Redesigning a nanobody against ribosomal protein bS6

The target is bacterial small ribosomal subunit protein bS6: MPLYETMLIARQDLSPAQVDELAAGYAKIITDGDGTVLKTDNWGLKTLGYRIQKNKKGHYVLFNFDTQSPALLEMERLMRLSEDVLRYISVKVDAFAVEEEEPETTDEKKEAA

The starting nanobody, numbered sequentially rather than by an antibody scheme: QVQLVESGGGLVQAGGSLRLSCAASRRTLSNYAMAWFRQAPGKEREFVAKIRWLIGLTTYGDSVKGRFTISRDKGKNTVYLQMDSLKPEDTAVYYCAAAGPFIRRVRESNVLYWGQGTQVTVSS

Computed backbone of the complex, before any changes:
């Protein structure tokens, strides 16, 4: 199945719990469409490089999906209708980027492999 | 796939400015996070700046914050690094790099495409 990275940017006044619930709802749309949610990564509240609908900040949530496009398109349709979603962007990818989880914060990060 | 070509390097006096360019061919840069790295002689490559085009985020290394600005020109498929208040310690080969569109941290290990580099020399 195709692989997608989807970034969801949610309005700034949501609580972390509300963001988690929103993300889980969109993930369920993918799984209901026989897709797989490989990662849900909440980046937290970030200052936008440019404003979206008068918002200066947004909650960023990254999804990794293994799904066919109809499930993805349905999820995006619902995101477009939501008043909680400022922006969403999906990109079809050949492979997901490997991110090291917070290791013990050693100088290894600075050494780069 | 993507071919990256840097330009704009050269010799400049301390306190001066340069603008580096990174032009892409064969593919649009819109689906990539774009970054600049630099490598001084005898040192490891060092992250300088990145721009994640699709999500509007920019990030700078501590040693260049406030002096360097990364930007893009969608019409020319080009990423720029404006370098102001240059210091001799900024002397290095500067590399353009492309990584996944939503990567949190760009590291040498997760760069997809490298440019060949452009030399910047800052004299005192």

Every structure and every effect on binding here is a computational prediction, not a measurement.

The starting binder has no reliable pose, so its CDR3 residues Pro101, Ile103 and Arg104 have no assignable contacts. Is Pro101Val/Ile103Ala/Arg104Tyr predicted to gain affinity?

Prediction: No, it reduces affinity, and the starting design remains the running best. This candidate cannot be placed reliably either, so contacts offer no explanation.

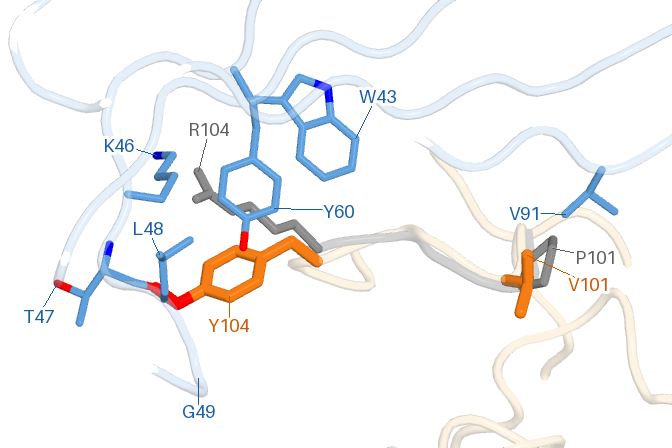
Pro101Val and Arg104Tyr near target Trp43, Tyr60 and Val91, with the old binder laid onto the new pose (old side chains gray, new ones orange, target residues blue). The close-ups each come from a single predicted structure, whose polar contacts are dashed; some don't hold up in repeat predictions, and the text doesn't count them.

Binder Trp53 in CDR2 and Phe102 in CDR3 likewise have no assignable partners. Would you classify Trp53Val/Phe102Leu as enhancing, reducing or neutral for computed affinity?

Prediction: Affinity-enhancing, and both mutations are kept. A credible pose emerges, with Leu102 against target Glu5, Met7, Leu62 and Val91, while Val53 makes no consistent contact. Leucine may fit this largely nonpolar strand surface better than a ring, though either mutation could be responsible.

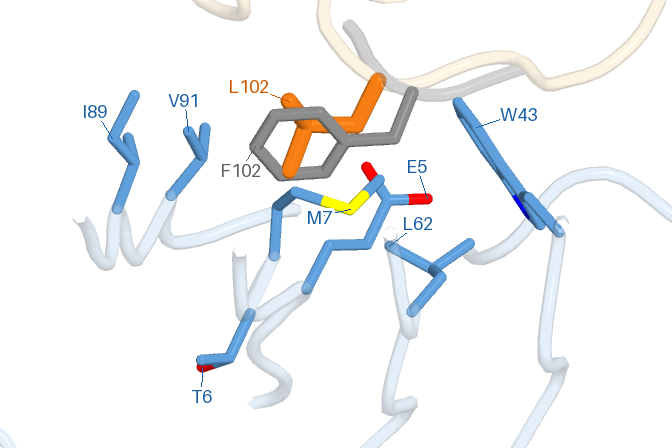
Phe102Leu among target Glu5, Met7, Leu62 and Val91.

In CDR3, Pro101 rests on target Val91 and Ile103 on target Ala97. Can you tell whether Pro101Ile/Ile103Phe improves or worsens modelled binding?

Prediction: It worsens it greatly, and the pair is dropped. The binder no longer has a dependable pose. Losing proline's rigidity or adding a bulky ring may disturb the loop around Leu102.

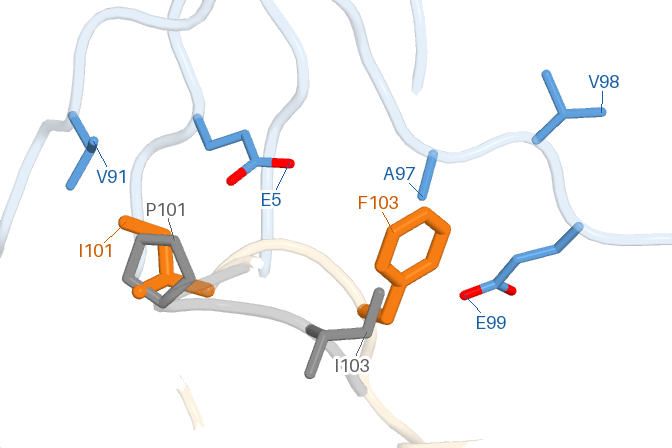
Pro101Ile/Ile103Phe laid onto the earlier pose, near target Val91 and Ala97.

Gly56 in CDR2 makes a backbone-to-backbone hydrogen bond with target Gly49. In predicted binding, is Gly56Ile an improvement or a regression over the running best?

Prediction: A large improvement, which is carried forward. The pose shifts, the hydrogen bond survives, and Ile56 lies against target Gly49, Tyr50, Ile52 and Arg87. The branched, nonpolar side chain probably buries loop surface that glycine cannot cover.

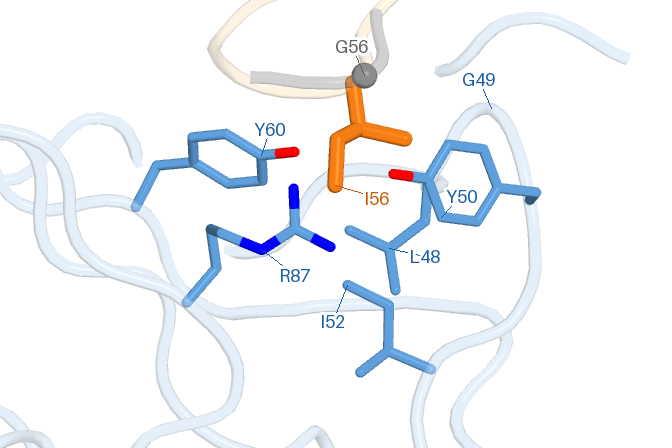
Gly56Ile beside target Gly49, Tyr50, Ile52 and Arg87.

While Ile56 covers that loop, Arg52 in CDR2 forms a salt bridge with target Glu108. Does Arg52His/Ile56Asp affect computed binding?

Prediction: It seems to: binding weakens sharply, and neither mutation is kept. His52 meets target Trp43 in place of the bridge, and Asp56 only grazes target Gly49 and Tyr50. Binder Leu54 gains a backbone hydrogen bond to target Arg87, but Pro101 and Leu102 both leave target Val91. A charge at a nonpolar site is a plausible cause, although the mutations are not separated.

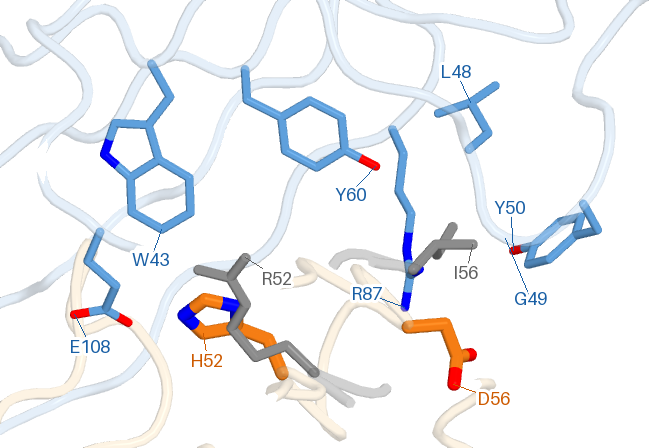
Arg52His/Ile56Asp with target Trp43, Gly49, Tyr50 and Glu108.

Thr58 in CDR2 has no lasting contact with the target. Is Thr58Trp an upgrade?

Prediction: Yes, an upgrade, and it joins the running best. Trp58 lies on target Gly49 and Tyr50, and Ile56 now also reaches target Leu48. The broad indole ring likely extends the covered area of this loop.

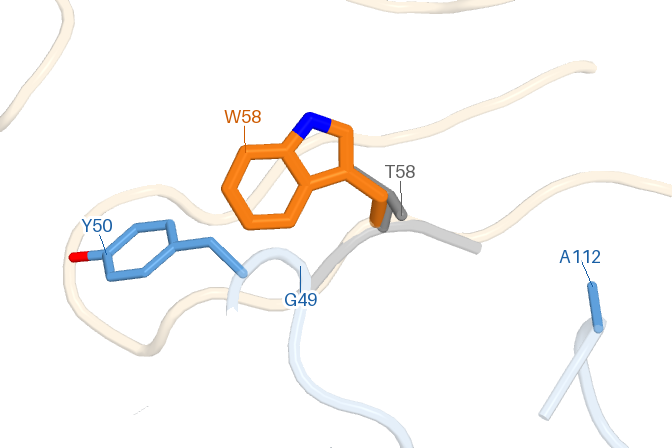
Thr58Trp beside target Gly49 and Tyr50.

Ser109 in CDR3 has no regular partner on the target. Is Ser109Gly expected to be a gain-of-affinity mutation?

Prediction: No, affinity is about unchanged, and the running best stands. Glycine finds no partner either, which fits a position outside the interface.

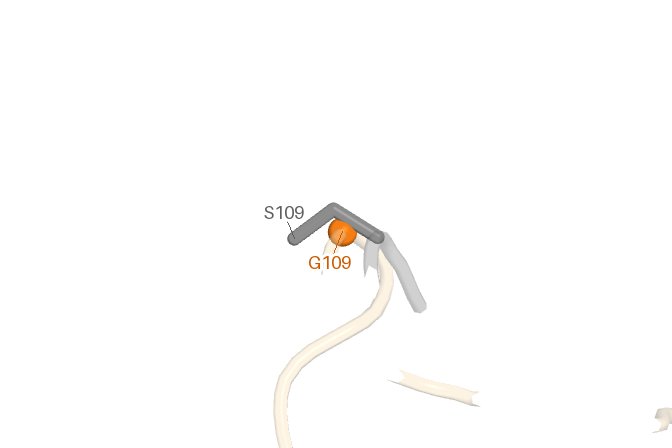
Ser109Gly, with no target residue close enough to draw.

Asn31 in CDR1 and Ser109 in CDR3 make no consistent contact, while Arg52 in CDR2 now pairs with target Glu111. How would you classify Asn31Arg/Arg52Gln/Ser109Gly for predicted affinity: enhancing, reducing or neutral?

Prediction: Affinity-enhancing, and all three are carried forward. None of the new residues steadily touches the target, and the salt bridges from binder positions 50 and 52 to target Glu111 disappear. The contacts do not explain the gain, but they suggest those bridges are dispensable.

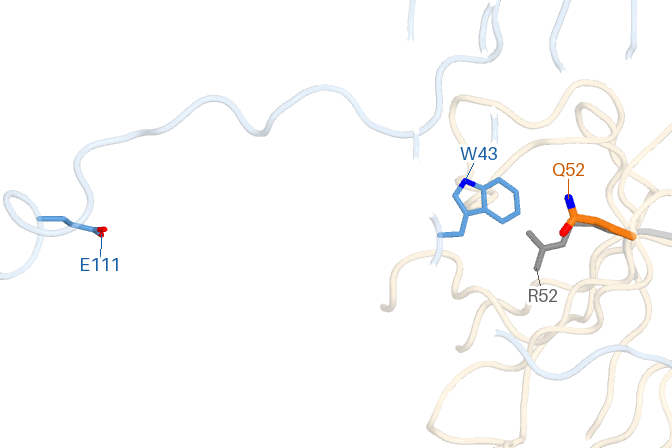
Arg52Gln with target Trp43 and Glu111.

Arg105 in CDR3 only brushes target Glu99 and Glu100. Does Arg105Lys improve or worsen modelled binding?

Prediction: Neither; it looks neutral, and arginine stays. Lysine just skims target Glu99. Exchanging positive side chains at so light a contact probably changes little.

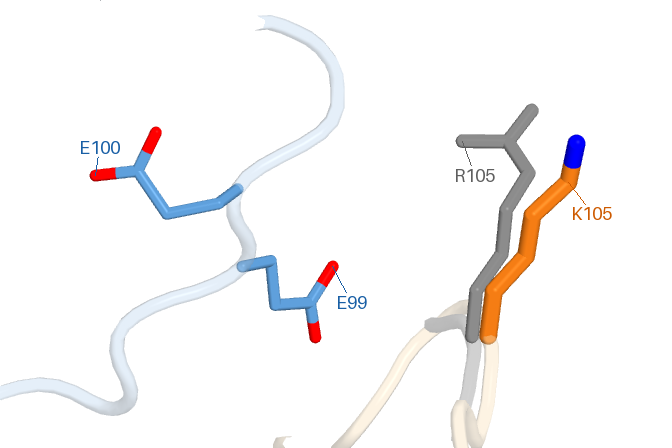
Arg105Lys near target Glu99 and Glu100.

Arg107 in CDR3 forms a salt bridge with target Glu100. In computed binding, is Arg107Lys an improvement or a regression?

Prediction: Neither; it performs on par and is not adopted. Lysine pairs with both Glu100 and Glu102 of the target. The added bridge may be worth little because water competes for charges on this acidic loop.

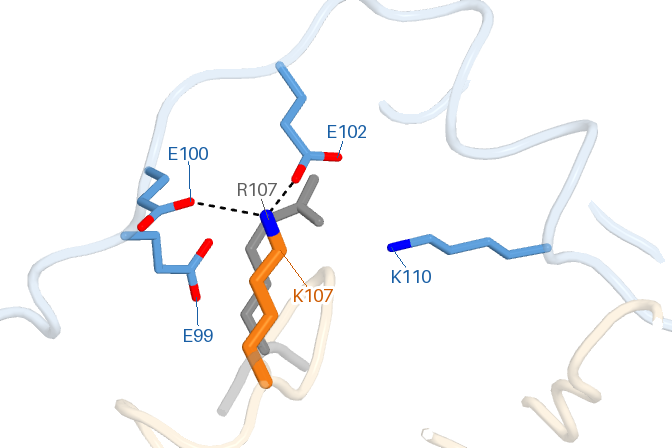
Arg107Lys near target Glu99, Glu100 and Glu102.

Leu54 in CDR2 lightly touches target Arg87 and Ile89, and Leu102 in CDR3 sits on target Glu5, Met7, Leu62 and Val91. Does Leu54Tyr/Leu102Tyr affect predicted binding?

Prediction: It seems to: binding weakens greatly, so both leucines stay. Tyr54 remains marginal, while Tyr102 keeps the same neighbours and adds a hydrogen bond to the backbone of target Ile89. The pose shifts, and binder Arg105 meets target Glu111 and Ala113. A ring at 102 may be too bulky, consistent with the earlier gain on removing Phe102, but both comparisons include a second mutation.

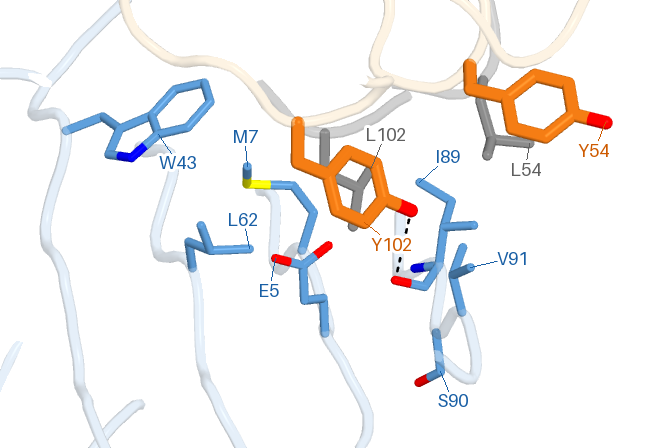
Leu54Tyr/Leu102Tyr with target Met7, Leu62, Ile89 and Val91.

In CDR3, Ile103 now leans on target Glu99. Its neighbour Arg104 forms a salt bridge with target Asp41, lies on target Trp43 and makes a backbone hydrogen bond to target Glu99, despite the like charge of target Lys46 nearby. Is Ile103Tyr/Arg104Ile an upgrade?

Prediction: No, a large downgrade, and it is discarded. In a shifted pose, Tyr103 has no stable partner and Ile104 retains only target Trp43. Losing arginine's polar interactions is a likely cost, though Tyr103 may contribute.

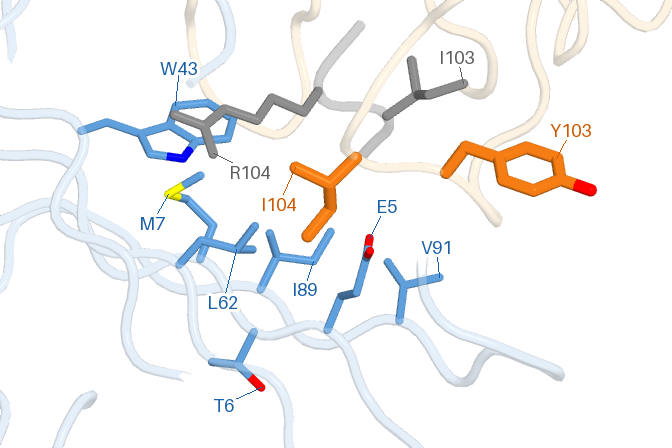
Ile103Tyr/Arg104Ile near target Met7, Trp43 and Leu62, with the old binder laid onto the new pose.

Leu57 in CDR2 nestles against target Trp43, Lys46 and Tyr60. Is Leu57Val predicted to gain affinity?

Prediction: No, it reduces affinity, and leucine stays. Valine keeps target Lys46 and Tyr60 but loses Trp43, apparently being too short to span the patch.

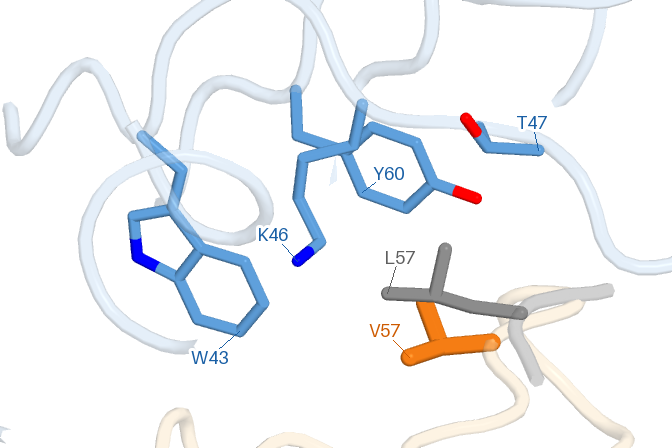
Leu57Val with target Trp43, Lys46 and Tyr60.

Pro101 in CDR3 still rests on target Val91. Would you call Pro101Asn enhancing, reducing or neutral for modelled affinity?

Prediction: Affinity-reducing, so proline is retained. Asn101 scarcely reaches target Val91, and binder Leu102 loses target Met7 and Val91. Proline probably helps position its neighbour, which would also fit the loss of the pose in the candidate containing Pro101Ile.

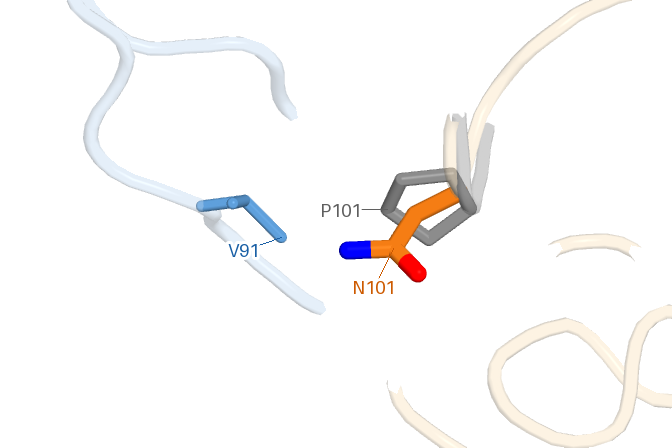
Pro101Asn beside target Val91.

Binder Leu57 spans target Trp43, Lys46 and Tyr60, and binder Arg107 pairs with target Glu100. Can you tell whether Leu57Ile/Arg107Gly improves or worsens computed binding?

Prediction: It worsens it, and neither is kept. Ile57 loses target Lys46, and Gly107 only grazes target Glu100 and Pro103. New contacts from binder Phe47, Lys50 and Thr59 to target Glu104 do not compensate. The altered branching, the missing salt bridge or both could be responsible.

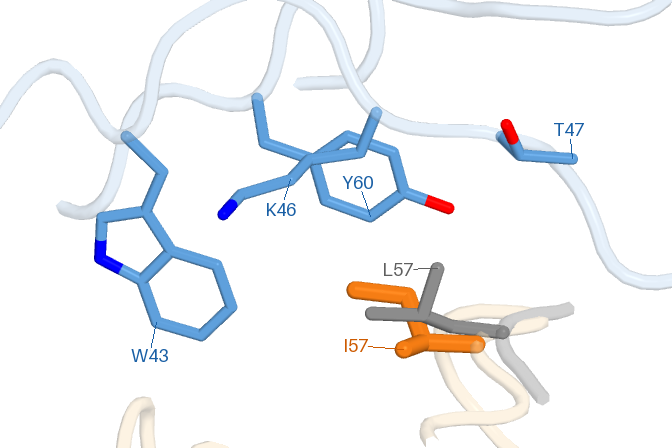
Leu57Ile with target Trp43, Lys46 and Tyr60.

Binder Ile56 covers the target's Leu48 to Ile52 loop, Leu102 sits on the patch around target Met7, and Arg104 pairs with target Asp41 close to target Lys46. In predicted binding, is Ile56Met/Leu102Met/Arg104Glu an improvement or a regression?

Prediction: A regression, leaving the running best unchanged. The pose shifts, Met56 loses its packing against target Leu48 and Gly49, and Met102 trades target Val91 for Ile89. Binder Glu104 bridges to target Lys46 but sits near the like charge of target Asp41. Binder Arg107 gains a bridge to target Glu99, while Leu57 loses target Tyr60. The charge reversal seems to exchange one repulsion for another, but no single mutation can be blamed.

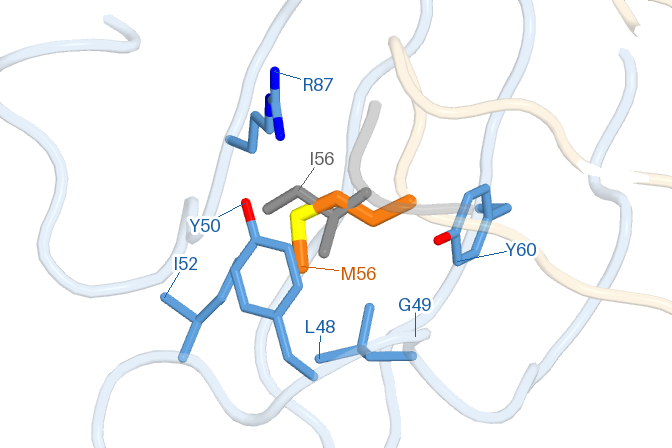
Ile56Met among target Leu48, Gly49, Tyr50, Ile52 and Arg87.

Binder Ile56 touches target Leu48, Gly49, Tyr50, Ile52 and Arg87, with backbone hydrogen bonds to target Gly49 and Tyr60. Does Ile56Val affect modelled binding?

Prediction: It doesn't appear to, and isoleucine stays. Valine gives up target Ile52 and Arg87 but preserves the rest, suggesting that the nearer loop contacts and backbone bonds matter most.

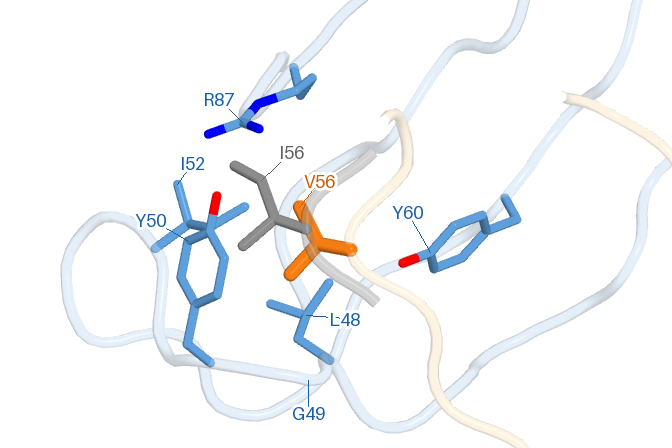
Ile56Val among target Leu48, Gly49, Tyr50 and Tyr60.

The best design overall carries Asn31Arg/Arg52Gln/Trp53Val/Gly56Ile/Thr58Trp/Phe102Leu/Ser109Gly. Its interface is confidently modelled, and it is predicted to bind far better than the start.

Its sequence is: QVQLVESGGGLVQAGGSLRLSCAASRRTLSRYAMAWFRQAPGKEREFVAKIQVLIILWTYGDSVKGRFTISRDKGKNTVYLQMDSLKPEDTAVYYCAAAGPLIRRVREGNVLYWGQGTQVTVSS

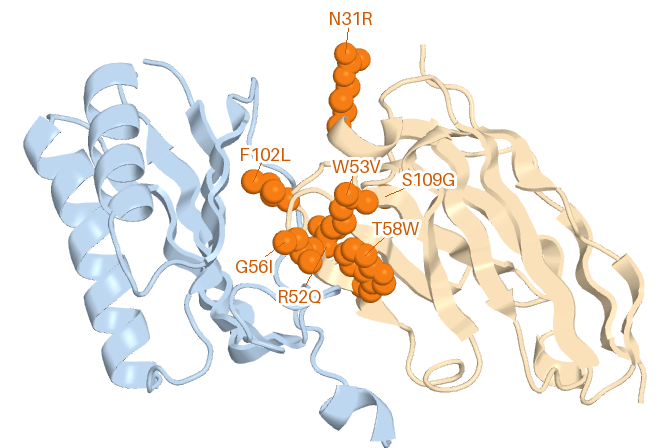
The whole final complex, with the target pale blue, the binder pale orange and side chains that differ from the start as orange spheres.

The predictions favor a nonpolar CDR2 stretch from 55 to 58. Ile55, never varied, lies on target Met7, Trp43 and Tyr60. Position 56 suits isoleucine or valine, with its backbone bonded to target Gly49 and Tyr60. Leucine at 57 spans target Trp43, Lys46 and Tyr60, and tryptophan at 58 covers target Gly49 and Tyr50.

In CDR3, they favor proline at 101 and leucine at 102 on the strands around target Val91, isoleucine at 103, arginine at 104 facing target Asp41 and Trp43, and either arginine or lysine at 107 for target Glu100. They disfavor shortening Leu57 or replacing Pro101. On the weaker evidence of combined mutations, they also discourage a charge at 56, rings at 102 or 103, and removing Arg104. Extra salt bridges to the target's acidic tail bring no evident predicted benefit, so the close nonpolar fit comes first.